Client: The target is translation initiation factor IF-1 from Mesangiospermae.

Target sequence: MTEKKNPREAKVTFEGLVTEALPNGMFRVRLENDTIILGYISGKIRSSSIRILMGDRVKIEVSRYDSSKGRIIYRLPHKDSKRTEDSKDTEDLKDTEDLKD

Starting binder: DYLDYFSDEDEEMFDFMQFLIMEGKEEDREKIKEIARTLVSELGSERVVRLYFKYGGRKDAKKFLNVFKEVLSPKDYKRFRRIFLKFAQ

Predicted starting complex, target first:
């Protein structure tokens, strides 16, 4: 069973943070390079009853029709987004001293 | 059931058209109409209507229909509207 790493022919996606929900079903999304684009949800997200809220991280496709806009295609998991990589101390708090550290 | 299959390109076109329609900017009107013509040419009126009810919002059916009234002949629009009303029931 050999998996081929075919280059995706799909559109380029970016990750971003929803910084504001706008009244007309649009969202202000800040990309990693601090660029802000106007996001709208894909029909698939709309039909899946997924709600996009301020503070959510999303995957977004920049529109080929207008580079200031993008289609939100995926809501990233919210709970485990706090860490970018594992630190070296996996047992930082060995539970030996909870007094005041 | 491949009747409900829509390529990602068609879905992207539709999602963008709907976004522009709801945003309502006059400067986008010709772009909206161009996308609408492409969608009908590629999918046909029934599948465009199916997309509206599958993925599109139901907030302003008049705005959606008016786009197609502007881009279709009177005969084709009458048929488009009849199909739309069947799905809206």
């Amino acid at each position: 069973m050999t998996e081929k790493k075919n280059p995706r022919e799909a559109k380029v996606t970016f990750e971003g943070l929803v910084t504001e929900a706008l009244p007309n079903g649009m969202f202000r999304v800040r990309l990693e390079n601090d660029t802000i684009i106007l996001g709208y949800i894909s029909g698939k997200i709309r039909s899946s009853s997924i709600r996009i809220l301020m503070g959510d991280r999303v995957k977004i496709e920049v529109s080929r029709y207008d580079s200031s806009k993008g289609r939100i295609i995926y809501r990233l998991p919210h709970k485990d987004s706090k860490r970018t990589e594992d630190s070296k101390d996996t047992e930082d708090l060995k539970d030996t001293e909870d007094l005041k550290d | 059931d491949y009747l409900d299959y829509f390529s990602d390109e068609d879905e992207e076109m539709f999602d963008f058209m709907q976004f522009l329609i709801m945003e309502g900017k006059e400067e986008d009107r010709e772009k909206i109409k161009e996308i609408a013509r492409t969608l009908v040419s590629e999918l046909g009126s029934e599948r465009v209507v199916r997309l509206y009810f599958k993925y599109g919002g139901r907030k302003d059916a008049k705005k959606f229909l008016n786009v197609f009234k502007e881009v279709l002949s009177p005969k084709d629009y009458k048929r488009f509207r009849r199909i739309f009303l069947k799905f809206a029931q």

Consultant: All structures and binding effects discussed here are computed, not measured in a laboratory.

Client: What does D15G do in the first trial?

Consultant: Predicted binding is far weaker. In binder helix 1, D15 forms a salt bridge with target R71, hydrogen-bonds to the G43 backbone and rests against S42. Glycine has no side chain for these jobs, and no reliable pose emerges.

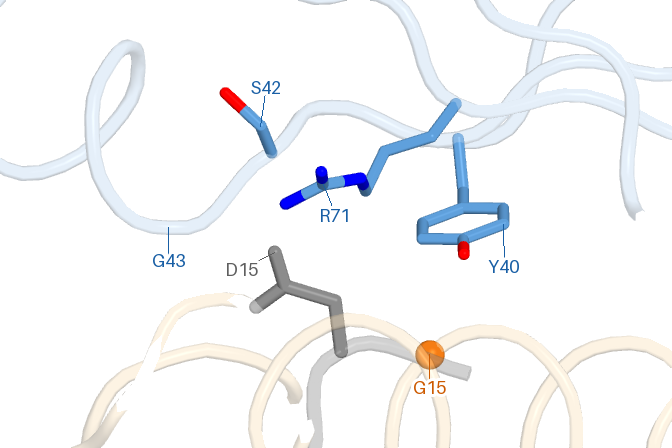
D15G, with the old side chain gray, the new residue orange, and target Y40, S42, G43 and R71 blue. Throughout, dashed lines are the polar contacts of just the one model drawn; the text goes by what most predictions agree on, which may be fewer bonds.

Client: And E12M+Y55Q?

Consultant: The pair comes out far behind in the prediction, with no convincing pose. Binder E12 pairs with target K11 and R64, while Y55 in binder helix 3 lies against target G43, K44 and S47. Losing either the charge or the ring could be responsible.

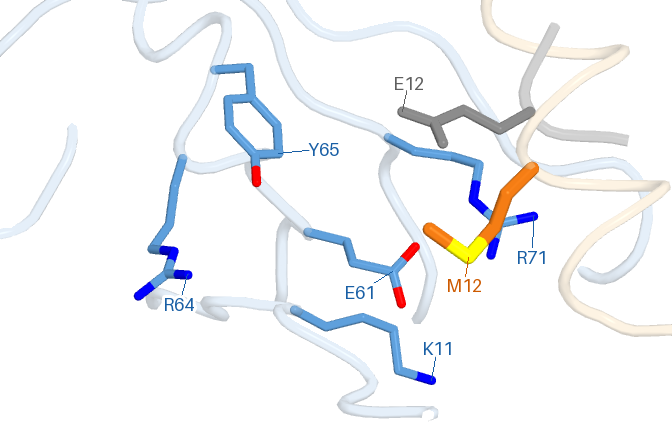
E12M beside target K11, E61, R64, Y65 and R71.

Client: What about I35L+L51M?

Consultant: It is predicted to be helpful and becomes the parent sequence. In helix 2, L35 reaches target Y65, which isoleucine does not steadily touch, perhaps because leucine branches farther out. M51 in helix 3 makes no lasting contact, and binder Y55 leaves target S47. Neither mutation can be credited alone.

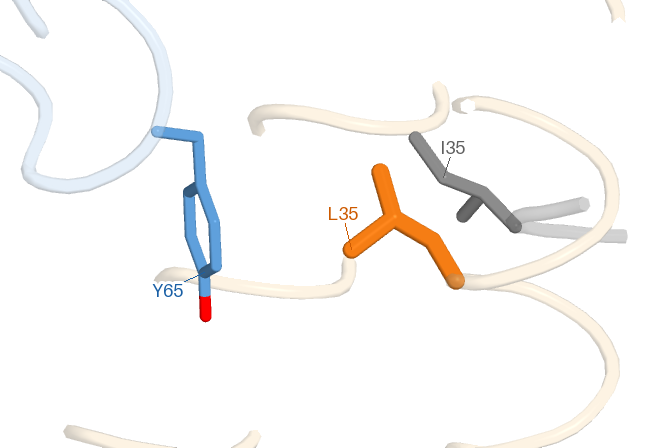
I35L beside target Y65.

Client: How does S7K+M13V+G56Q fare?

Consultant: It is predicted to be harmless but no better, so the parent sequence stays. The shorter V13 only grazes target Y65, where methionine packs. In the binder's loops, position 7 stays free and 56 still brushes target R46. The pose shifts, with small contact gains and losses that may cancel.

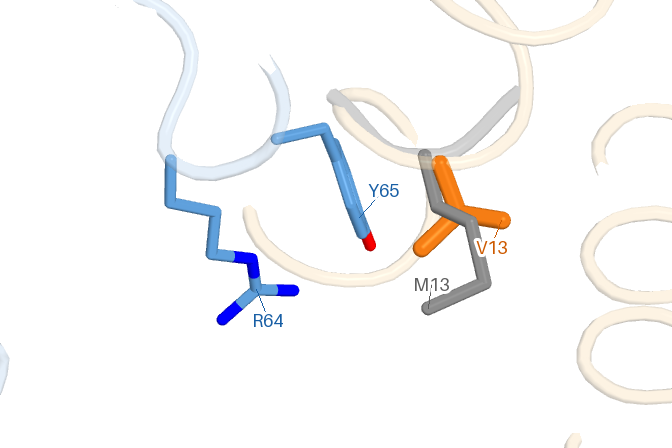
M13V near target R64 and Y65, with the old binder laid onto the new pose.

Client: And D8Y+E12I+M22Y, all in helix 1?

Consultant: That is computed to be unfavorable. Y8 hydrogen-bonds to target E61 and R71, I12 leans on target E61, and Y22 finds no steady partner. The original acids' salt bridges to target K11, R64 and R71 vanish, and a new one from binder E9 to target R64 apparently cannot compensate.

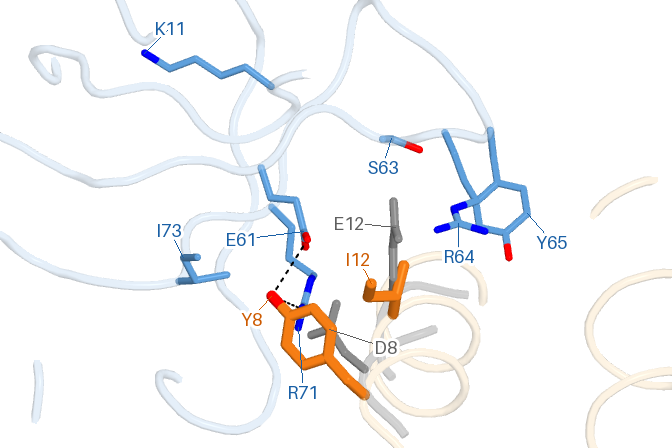
D8Y+E12I near target K11, E61, R64 and R71.

Client: What happens with K54P?

Consultant: It is predicted to be very damaging. Either residue only skims target S47, but the pose shifts and neighboring binder Y55 loses target K44. Proline may distort helix 3, on top of any cost of removing lysine.

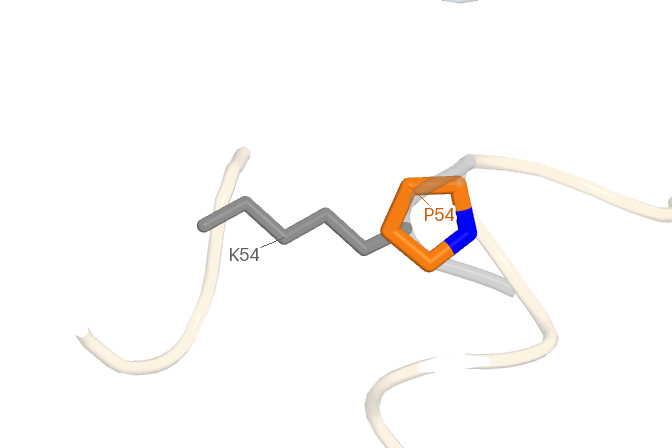
K54P, with no target residue near enough to draw.

Client: And F19R+M22G+E42V?

Consultant: Predicted binding is much weaker, with no dependable pose. Binder F19 lies against target M26, L38, Y40 and K69, a largely nonpolar patch with a positive charge that may reject arginine. Glycine at 22 could also loosen helix 1. Binder E42, in helix 2, has no steady contact to lose.

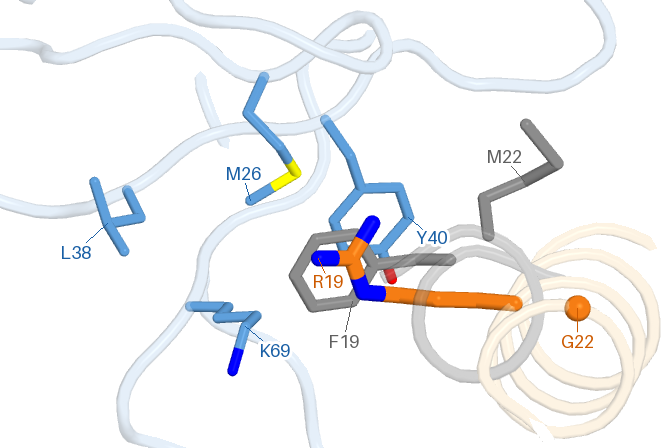
F19R+M22G near target M26, L38, Y40 and K69.

Client: What does E11Q+R47H do?

Consultant: It comes out behind in the prediction. Binder Q11 still touches target K44 but cannot keep glutamate's salt bridge, the likeliest cost. Position 47 in binder helix 3 has no steady contact either way, though an indirect effect is possible.

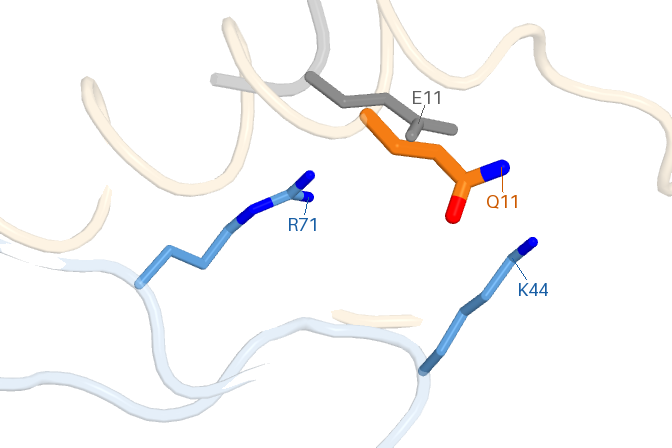
E11Q beside target K44 and R71.

Client: How about E12L+F19M?

Consultant: This pair is predicted to be harmful. L12 stays against target Y65 and R71 but gives up the salt bridges to K11 and R64, suggesting that packing alone is insufficient here. M19 keeps phenylalanine's partners except target L38, and may share the blame.

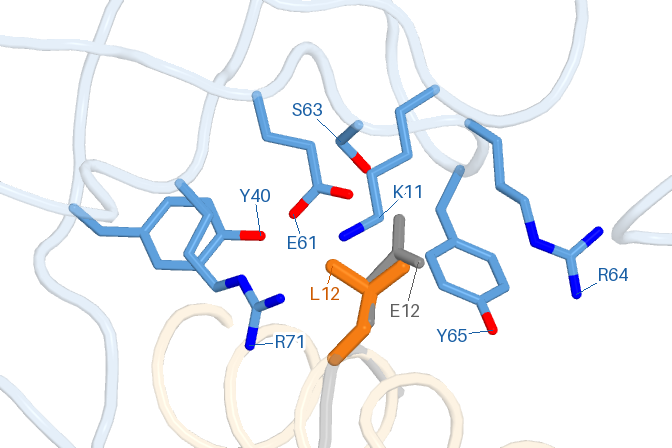
E12L among target K11, R64, Y65 and R71.

Client: And F16A+L35K+L43R?

Consultant: It is computed to be highly unfavorable, and the binder has no clear placement. Alanine removes a helix 1 ring nestled among target Y40, S63, Y65, D66 and K69, while lysine puts a charge where binder L35 meets target Y65. Both plausibly hurt. Binder L43 has no steady contact, but arginine there might disturb the fold.

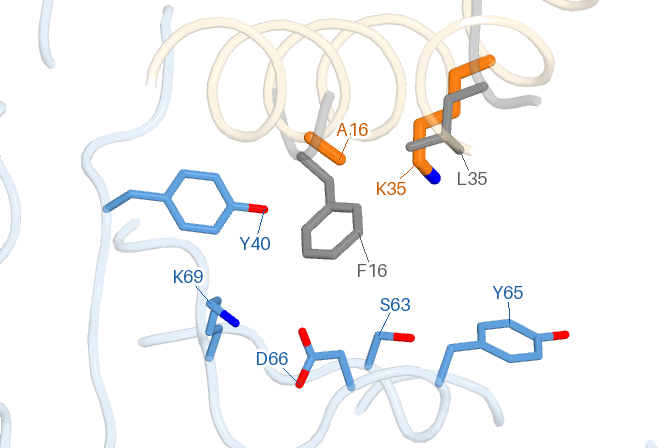
F16A+L35K near target Y40, S63, Y65, D66 and K69.

Client: What about F16E+F19Y?

Consultant: It falls far behind in the prediction. Y19 keeps most of phenylalanine's contacts, but E16 merely grazes target Y40, and binder M13 and L35 both lose target Y65. An acid probably suits this site poorly, among aromatic rings and near target D66.

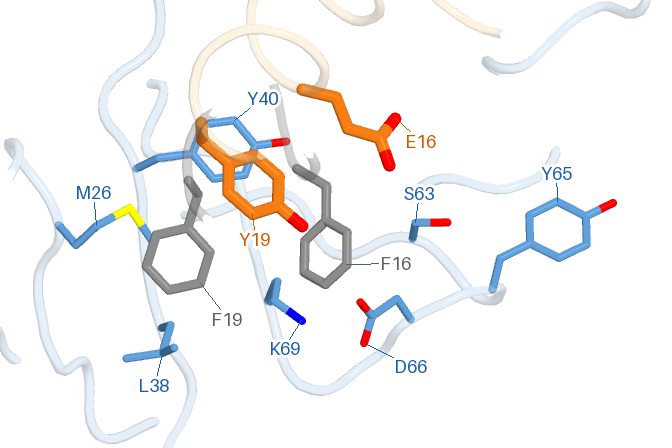
F16E+F19Y near target M26, Y40, Y65, D66 and K69.

Client: And Y5N+F16Y+F19A?

Consultant: Predicted binding is stronger, and this becomes the parent sequence. Y16 keeps a ring against target Y40, Y65 and D66. A19 touches only target Y40, but the pose shifts and binder E23 gains a salt bridge to target K69, possibly because alanine leaves room. Loop position 5 has no steady contact before or after.

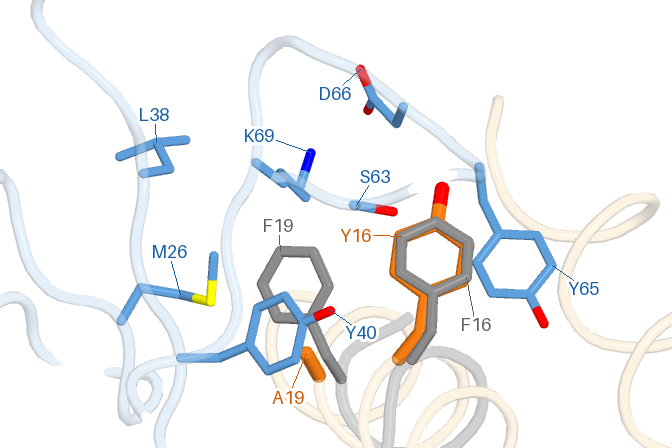
F16Y+F19A near target M26, Y40, Y65, D66 and K69.

Client: What does the reversal Y16F do alone?

Consultant: It is predicted to be tolerated, with about no change, so Y16 stays. Phenylalanine covers the same target residues plus S63 and K69. The hydroxyl therefore seems dispensable, which points to F19A, Y5N or both for the previous gain.

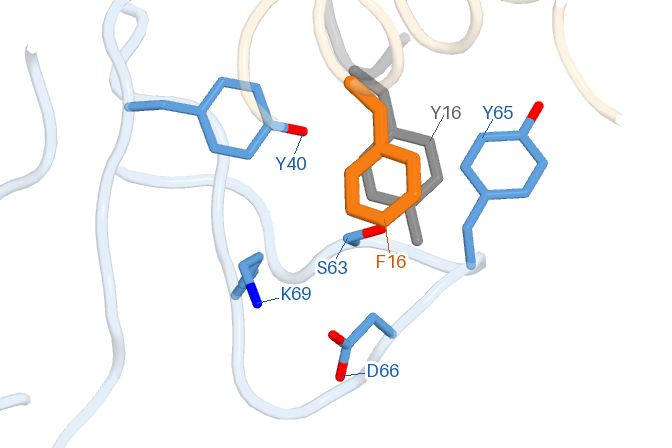
Y16F among target Y40, S63, Y65, D66 and K69.

Client: And E11I+D15E+Y16F?

Consultant: Together they are predicted to be very harmful. I11 loses the salt bridge to target K44, and binder Y55 also leaves that lysine. E15 retains the bonds to target G43 and R71, though its extra length may strain the fit. Since Y16F alone is neutral, suspicion falls on the other mutations.

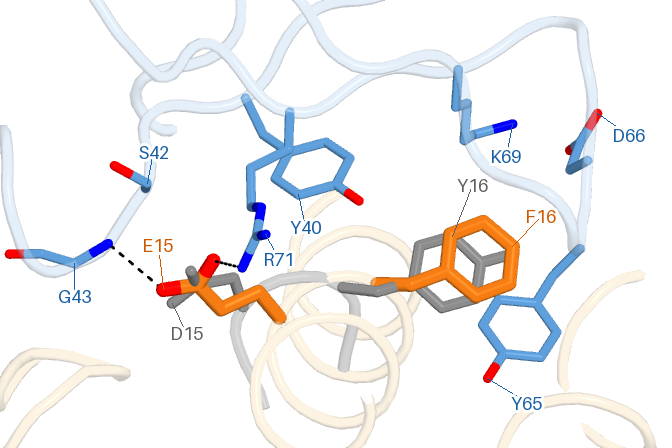
D15E+Y16F near target Y40, S42, G43, Y65 and R71.

Client: How does D15L fare?

Consultant: Predicted binding is far weaker. Leucine sits against target Y40, S42 and R71 but offers neither the salt bridge nor the hydrogen bond. The pose shifts, with binder E11 abandoning target K44 for G43 and R71. Taken with D15G, this suggests the site needs an acid, not just filling.

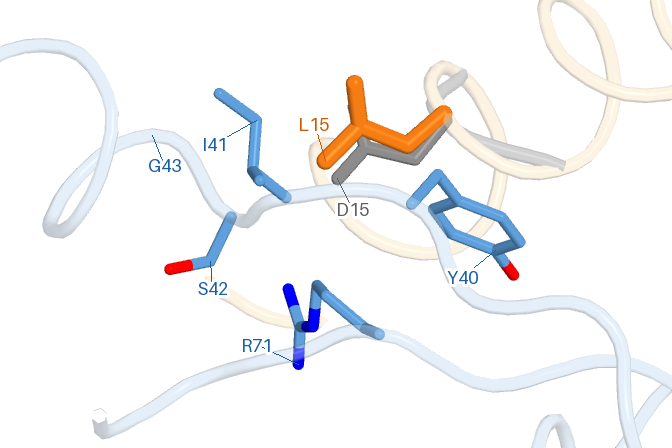
D15L near target Y40, S42, G43 and R71, with the old binder laid onto the new pose.

Client: What about E12S+E23Q+K54Y?

Consultant: That is computed to be unfavorable. The short S12 loses glutamate's packing against target R64, Y65 and R71. Q23 still touches target M26 but loses the salt bridge to K69, and Y54, like lysine, only brushes target S47. Any of these mutations could contribute.

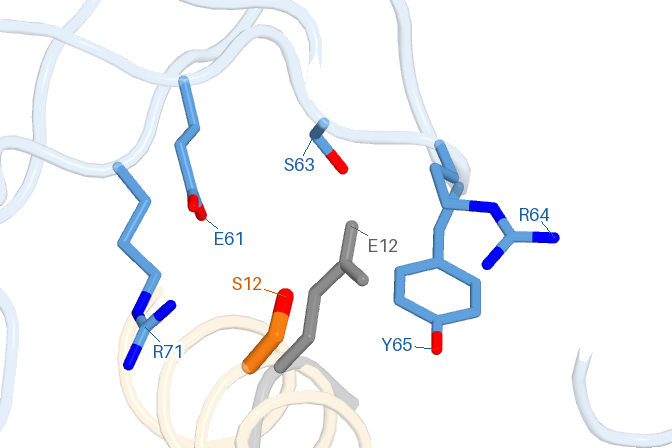
E12S near target E61, R64, Y65 and R71.

Client: And K54H alone?

Consultant: It comes out behind in the prediction. Both side chains hardly reach target S47, so the contacts do not explain the loss.

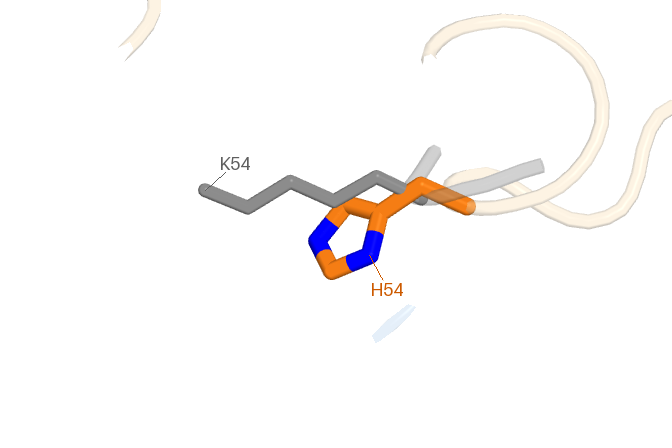
K54H, with no target residue close enough to show.

Client: What does G57A do?

Consultant: It is predicted to be advantageous and joins the parent sequence. This loop glycine only skims target R46, whereas alanine settles against it. The added methyl probably supplies packing and may also steady the loop.

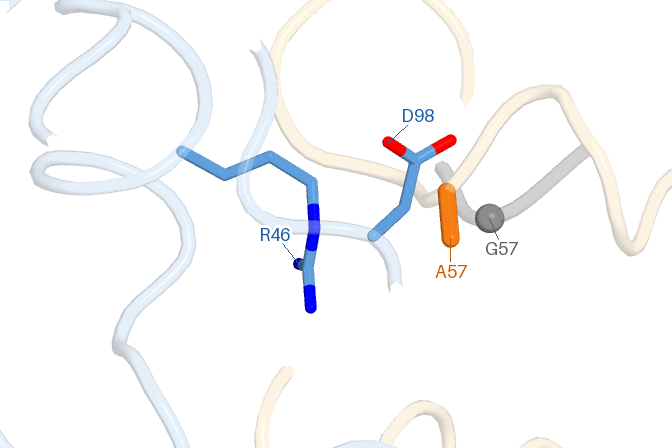
G57A near target R46 and D98.

Client: And E9S+A57M?

Consultant: Predicted binding is weaker. In helix 1, S9 gains a hydrogen bond to target R64, which glutamate only grazes, and M57 still lies against target R46. The contacts give no clear cause, though lost negative charge or extra loop bulk might matter.

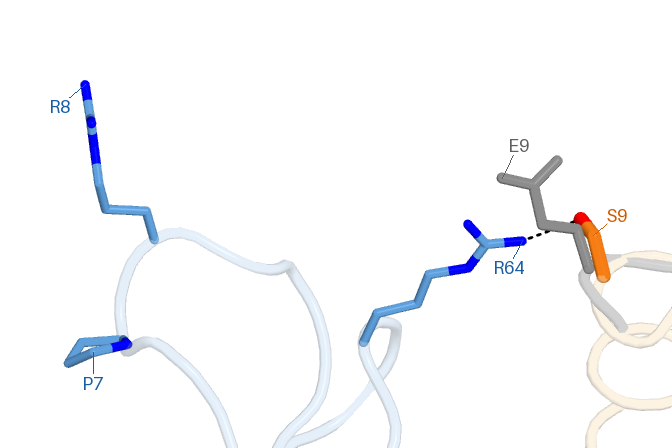
E9S near target P7, R8 and R64.

Client: Which design ranks best overall?

Consultant: The one carrying Y5N+F16Y+F19A+I35L+L51M+G57A, which comes out far ahead of the start in the prediction.

Its sequence: DYLDNFSDEDEEMFDYMQALIMEGKEEDREKIKELARTLVSELGSERVVRMYFKYGARKDAKKFLNVFKEVLSPKDYKRFRRIFLKFAQ

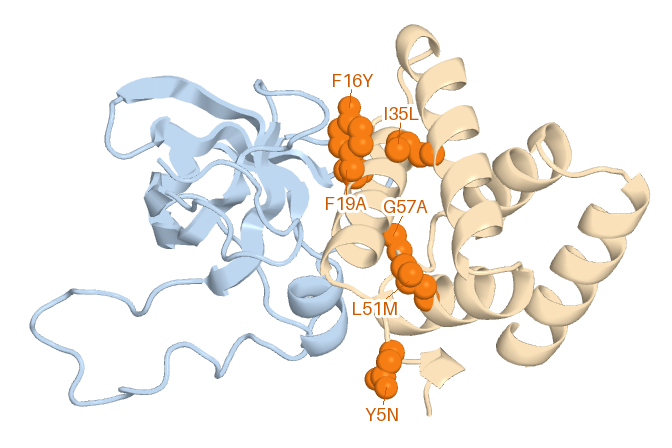
The final complex, with the target pale blue, the binder pale orange and side chains that differ from the start as orange spheres.

Client: So what does this target want from a binder?

Consultant: The predictions favor an acidic face on helix 1 that meets the target's lysines and arginines. The clearest case is binder D15, which engages target R71 and the G43 backbone. Binder D8 and E12 pair with target K11, R64 and R71, binder E11 with target K44, and binder E23 with target K69, although the evidence for these comes from combined mutations.

They also favor an aromatic ring at binder position 16, either phenylalanine or tyrosine, against target Y40 and Y65, while alanine suffices at 19. Farther along the binder, the preferred arrangement has Y55 against target G43 and K44, a small alanine at 57 against target R46, and lysine at 54 despite its slight contact.

The computed results argue against neutralizing the interface acids, removing the ring at 16 or putting proline at 54, and, less certainly, against arginine at 19 or a bulky residue at 57.